The target was the 2'-5' RNA ligase from Acidovorax.

Target sequence: MLQRHDLYFLLYPPAHLAAMLAQLMHRMGLLPWADYGKPMGEERLHITVQKLGQFDGGVPGDELDRLVAVGNALAAEPFDISFNLLQAFHRGGGKGMAQLAGSAAGLQGVRNFEHCLAATMRRMGCADSQIRRSFNPHITLNYGYDRTIRSAIAPVAWRVTQFALVDSLYGKGQHDVVARWPLVSRQQVLGDW

Starting minibinder sequence: MKTREQIDRDALAYAESLERDARETARKALSGELTPEETLRNFAVNAILSDILVSEYRQLVSQ

Predicted starting complex, target first:
């Protein structure tokens, strides 16, 4: 059986917020009323922007070259993101997951970013199957959560300044970062115009 | 299925753990064991867990 690789464009939270979320996940596991499942590894906390496909035995080199070229070509600025909702729900047939979600206002920046990324992917010949039709930005905190909750929380927020192309080894709990790109503000360049 | 008494005992135990954690965070900040950033992070986690406790308790006692 060949190792399955799942390829993504992802955003990672800054290290200090990842550490905070790891503490939150650990302490959620101590609540007396529920089975809170397995927490996501701190280093793997992320927002998935695009699911790029599943590949047995590795990602073909020409596919990686195209997607690296997409990242190199993307012209997008840093943006603010804010998550102010903790929710958990069941997915069909099994235990669900707990995740951070946000308001329309808190997630507008990442929706704009996804639109820019999708447009660049189309321009560069990526298949429609690699571009999502709907986008519900979230951070998964754990798997196998067995309750339905919806709680407003103090916002978890930061300014997004980079994105990554990531090869995820299915079943191994491992992200191999293929490439990272900064987002660069054009306000400093355009500020006199 | 938990009785109302068991729900209240569980909630009290968890609320006491949140209080204990907040006091420990404050003690560590005063002793220099935590940086200001670490201190704020610990208080933020406590605040979120307090929100979760309220939400979970409300849900459990309504049904």

Every structure and outcome here came from prediction, and no binding was measured.

Trial 1 changed binder Leu49 to Glu and Asp51 to Phe, both in helix 2, and ranked worse than the start. Leu49 had rested against target Leu24 and Arg27, while Asp51 had only grazed target Ser151 through Ala154. The variant could not be placed reliably. Putting a charge beside a target leucine may have hurt, but the substitutions were not separated.

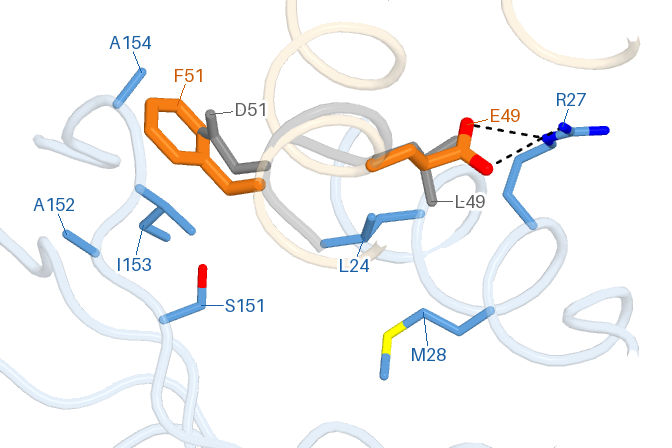
Leu49 to Glu and Asp51 to Phe (old side chains gray, new orange), with target Leu24, Arg27, Met28 and Ser151 through Ala154 in blue. The close-ups each come from a single predicted structure, whose polar contacts are dashed; a bond that most other predictions lack is treated as absent in the text.

Trial 2, Leu49 to Phe alone, scored below the start. Again no dependable binding arrangement emerged, suggesting that the site beside target Leu24 required leucine's size or shape as well as its hydrophobicity.

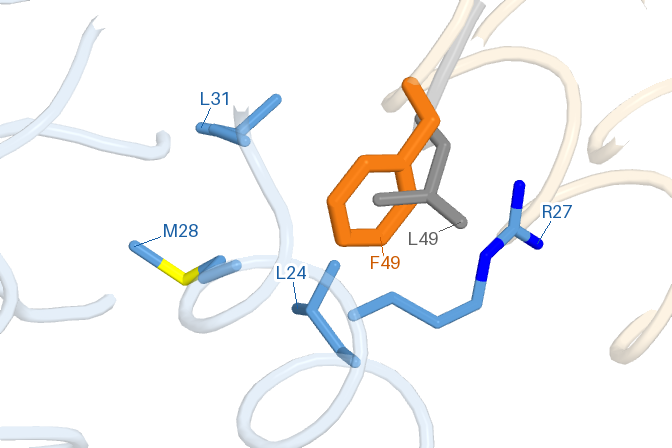
Leu49 to Phe, with target Leu24, Arg27, Met28 and Leu31.

Trial 3 paired Tyr14 to Glu in helix 1 with Asn42 to Asp in helix 2, and the ranking hardly moved. Both new side chains preserved the old contacts: Glu14 lay against target Leu31, and Asp42 hydrogen-bonded to target Gln23. Binder Asn46 lost its hydrogen bond to target Arg27. The start remained the incumbent.

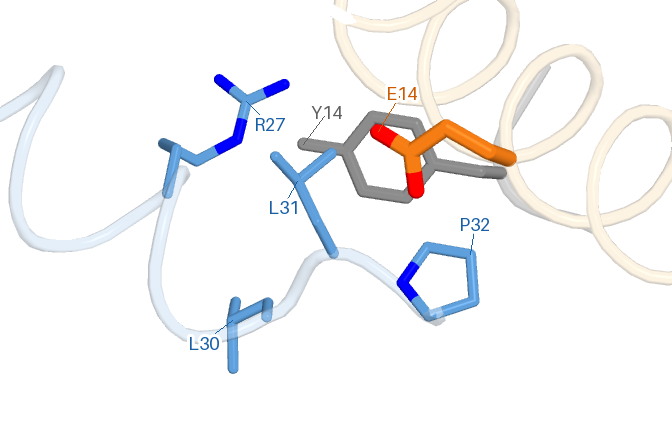
Tyr14 to Glu, with target Arg27, Leu30, Leu31 and Pro32.

In trial 4, Ile7 to Tyr and Glu56 to Gln scored about level with the incumbent and were not kept. Position 7 in helix 1, previously without a steady partner, reached target Trp33 and hydrogen-bonded to target Arg147. Position 56 in helix 2 still touched Trp33 but lost target Ile149 and its salt bridge to Arg147. Gains and losses may have cancelled.

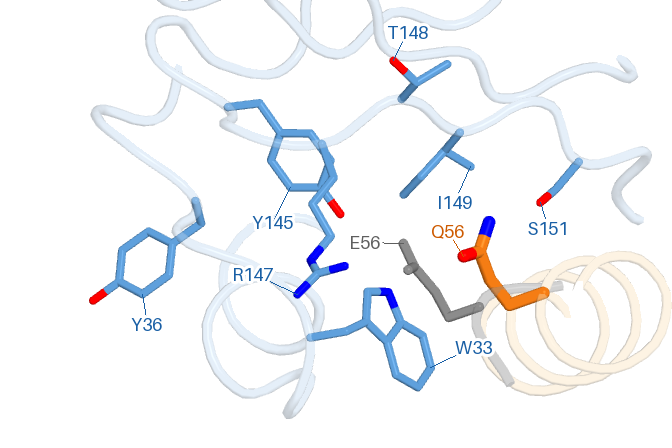
Glu56 to Gln, with target Trp33, Tyr36, Tyr145, Arg147 and Ile149.

Trial 5 introduced Tyr14 to Phe and Ala44 to Ile, and the modelled interface improved. Phe14 kept target Leu31 and added Pro32, while Ile44 in helix 2 settled against target Met20, which alanine had scarcely reached. Either added nonpolar contact could have helped, and both substitutions entered the incumbent.

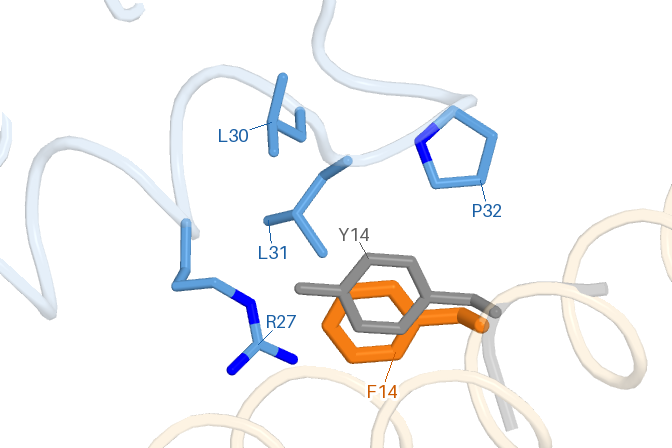
Tyr14 to Phe, with target Arg27, Leu30, Leu31 and Pro32.

Trial 6, Arg41 to Glu with Leu49 to Phe, ranked worse. Glu41 in helix 2 retained target His16 and Met20 and gained a hydrogen bond to the histidine. Phe49 kept target Arg27 but exchanged Leu24 and Met28 for Leu31. Given trial 2, a poorly fitting ring seemed the likelier cause.

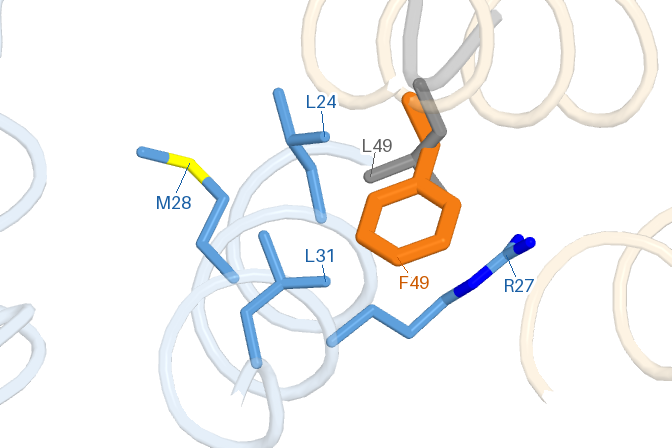
Leu49 to Phe, with target Leu24, Arg27, Met28 and Leu31.

Trial 7 combined Ile44 to Ala with Ser55 to Ala and roughly tied with the incumbent, which stayed. Ala44 largely withdrew from target Met20, whereas Ala55 in helix 2 sat against target Ser151, which the binder's serine had only brushed. One change may have offset the other.

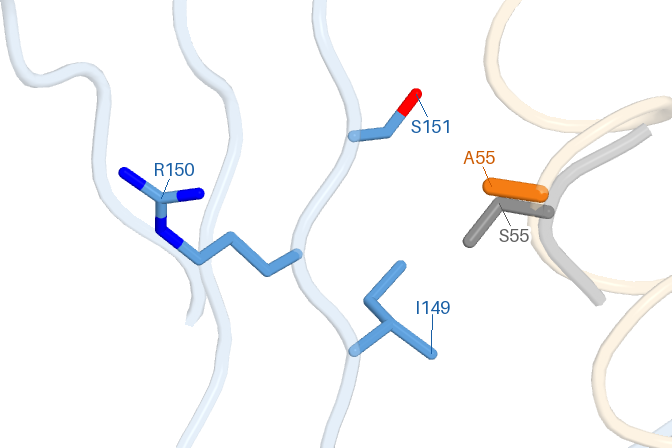
Ser55 to Ala, with target Ile149, Arg150 and Ser151.

With Lys2 to Tyr and Leu60 to Met, trial 8 scored above the incumbent and replaced it. Position 2, in the binder's opening loop, traded a hydrogen bond to the backbone of target Pro32 for contact with target Trp33. Met60 in helix 2 touched that tryptophan as leucine had, and binder Ile7 joined them. Fuller enclosure of the broad indole ring was a plausible explanation, though neither substitution was tested alone.

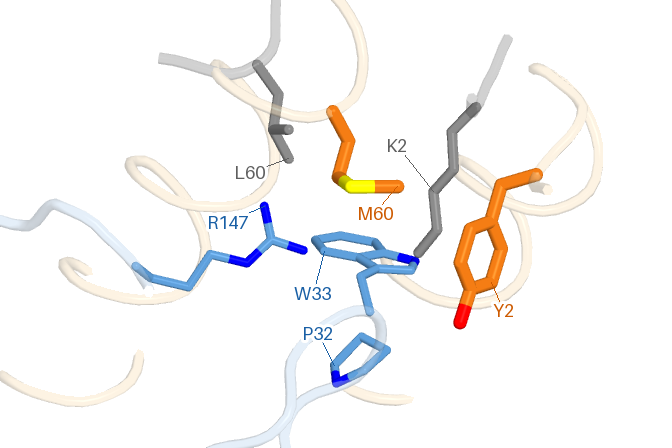
Lys2 to Tyr and Leu60 to Met, with target Pro32, Trp33 and Arg147.

Trial 9 changed Phe14 to Asn and Ile44 to Leu, and the modelled interface deteriorated sharply. Phe14 had covered target Leu30 and Leu31, but the small, polar asparagine hardly reached the surface. Leu44 lost isoleucine's contacts with target Met20 and Ala154. Binder Ile7, Asp10 and Ala11 also lost interactions with target Trp33, suggesting a wider disturbance of helix 1.

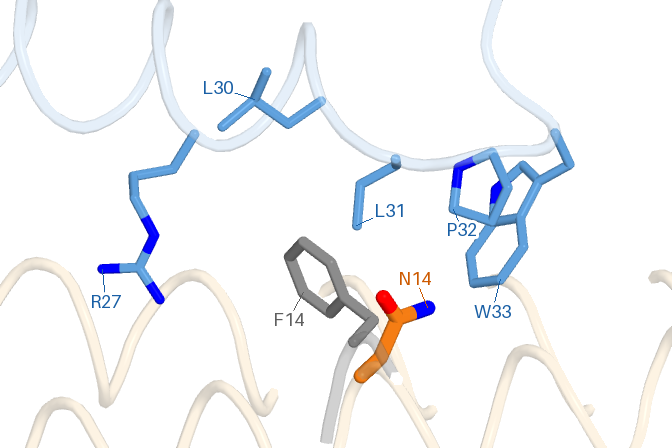
Phe14 to Asn, with target Leu30, Leu31, Pro32 and Trp33.

Trial 10, Ile7 to Glu with Asn46 to Leu, scored below the incumbent. Glu7 no longer touched target Trp33, and Leu46 in helix 2 could not supply asparagine's hydrogen bond to target Arg27. Hydrogen bonds gained elsewhere, including one from binder Ser17 to that arginine, apparently did not compensate.

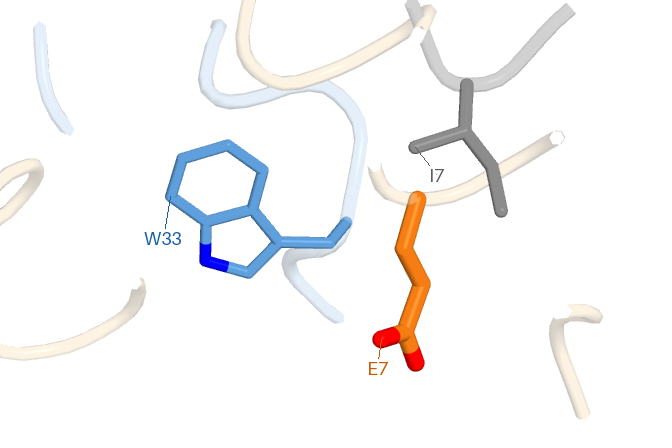
Ile7 to Glu, with target Trp33.

Trial 11 tested Ser55 to Ala alone and ranked better, becoming the incumbent. Serine had skimmed target Thr148 and Ile149, and alanine only skimmed target Ser151, so the contacts did not explain the gain. Alanine's preference for helices may have contributed. The result also hinted that losing Ile44 had masked a benefit in trial 7, although the backgrounds differed.

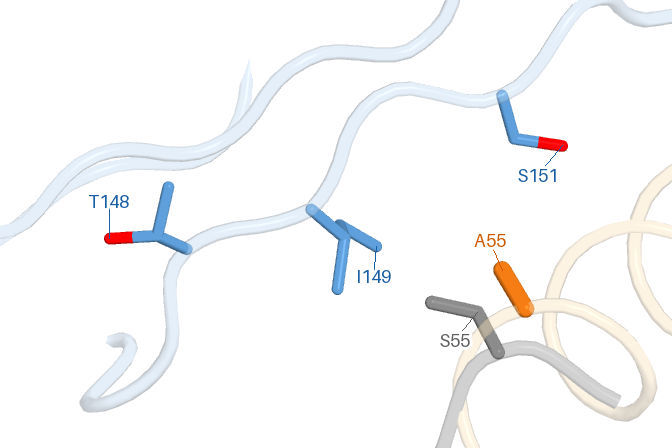
Ser55 to Ala, with target Thr148, Ile149 and Ser151.

In trial 12, Asp51 to Val and Leu53 to Phe ranked worse. Val51 touched target Ile153 as aspartate had, and Phe53 in helix 2 kept target Trp33 while adding Leu31. Other contacts appeared, but binder Phe14 lost target Leu30 and binder Arg41 lost target His16. These mixed changes gave no clear explanation.

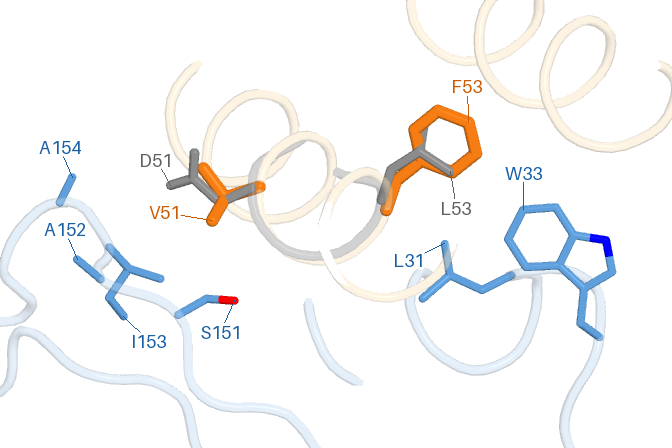
Asp51 to Val and Leu53 to Phe, with target Leu31, Trp33 and Ser151 through Ala154.

Trial 13, Ile52 to Asp, scored far below the incumbent. This helix 2 isoleucine had nestled among target Met28, Leu31 and Leu86, and aspartate retained only Leu86. Binder Asp21 and Asn46 also lost interactions with target Arg27. The likely cost was stripping water from a carboxylate in a hydrophobic site while giving up nonpolar contact.

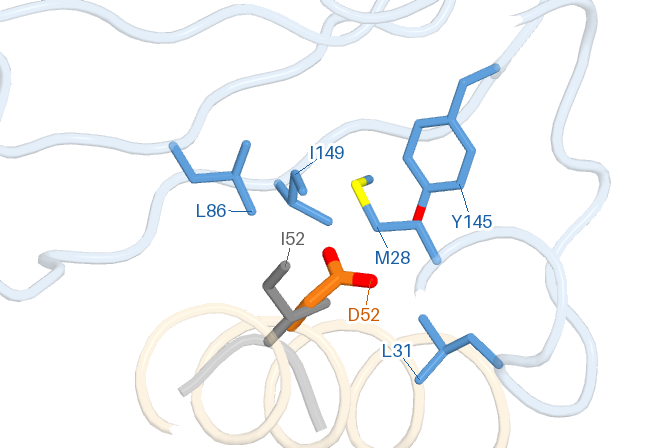
Ile52 to Asp, with target Met28, Leu31, Leu86, Tyr145 and Ile149.

Trial 14 changed Leu40 to Met and Ser50 to Leu, leaving the ranking essentially unchanged. Neither helix 2 position had a consistent target partner before or after, which probably explained the indifference. The pair was not carried forward.

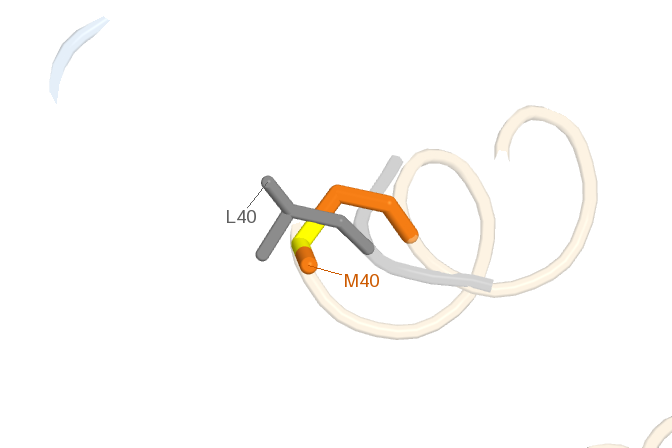
Leu40 to Met, with no target residue near enough to draw.

With Arg41 to Tyr and Gln59 to Leu in trial 15, the modelled interface deteriorated. Tyr41 kept target His16 and Met20, added Leu17 and hydrogen-bonded to His16, but binder Ile44 lost its contact with that methionine. Leu59, late in helix 2, leaned on target Arg147 without glutamine's hydrogen bonds to Arg147 and the Thr148 backbone. Those losses may have outweighed the tyrosine's new contacts.

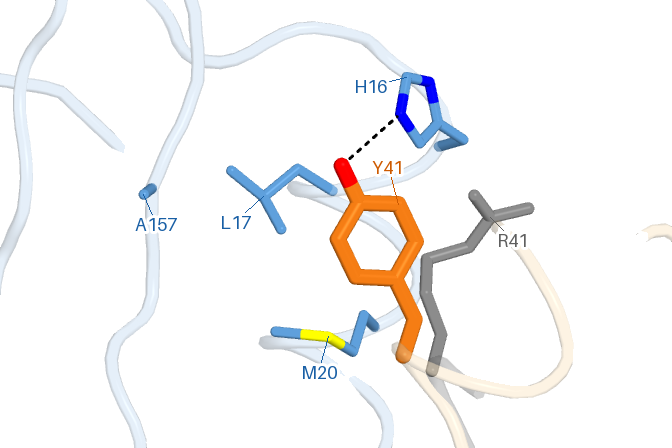
Arg41 to Tyr, with target His16, Leu17, Met20 and Ala157.

Trial 16, Leu49 to Tyr with Tyr57 to Pro, ranked far worse. Leu49 had contacted target Leu24, Arg27 and Met28, and Tyr57 had flanked target Trp33, but the variant had no trustworthy placement. A ring at position 49 had fared poorly before, and proline probably disrupted helix 2, so either could have been responsible.

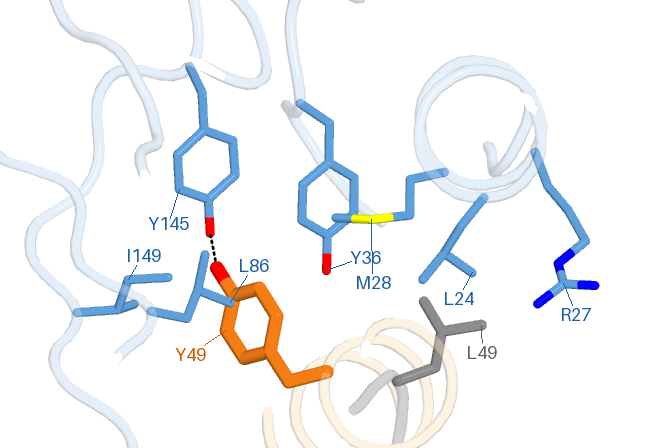
Leu49 to Tyr, with target residues including Leu24, Arg27, Met28 and Leu86.

The best design was the incumbent from trial 11, which ranked far better than the start and had a confidently predicted interface. It carried Lys2 to Tyr, Tyr14 to Phe, Ala44 to Ile, Ser55 to Ala and Leu60 to Met.

Final sequence: MYTREQIDRDALAFAESLERDARETARKALSGELTPEETLRNFIVNAILSDILVAEYRQMVSQ

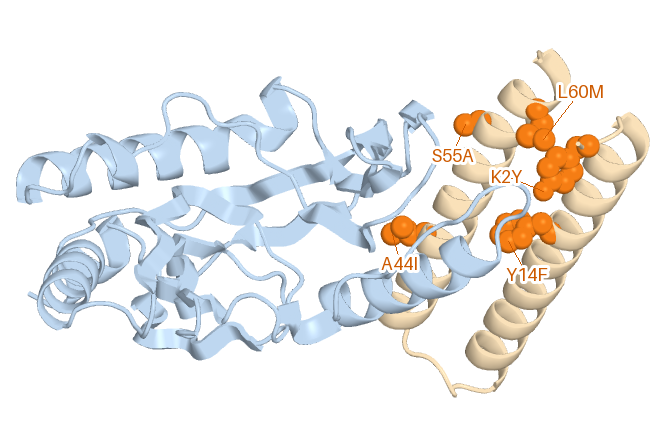
The final complex, with the target pale blue, the binder pale orange and side chains that differ from the start as orange spheres.

Against this target, the predictions favored an aliphatic face on binder helix 2, with Ile44, Val45, Ile48, Leu49 and Ile52 covering target Met20, Leu24, Met28, Leu31, Leu86 and Ile153. Single substitutions gave the clearest preferences: leucine over phenylalanine at 49, isoleucine over aspartate at 52, and alanine over serine at 55. Paired substitutions suggested value in Phe14 against target Leu30 through Pro32, and in surrounding target Trp33 with aromatic and nonpolar side chains, supplied here by binder Tyr2, Ile7, Ala11, Leu53, Tyr57 and Met60.

The favored model also matched the target's arginines with polar partners: binder Asp21 and Asn46 for Arg27, and binder Glu56 and Gln59 for Arg147, though none was tested alone. The predictions disfavored charge at 49 or 52 and rings at 49 and, on the weaker evidence of pairs, asparagine at 14, proline within helix 2, and leucine in place of the hydrogen-bonding amides at 46 and 59.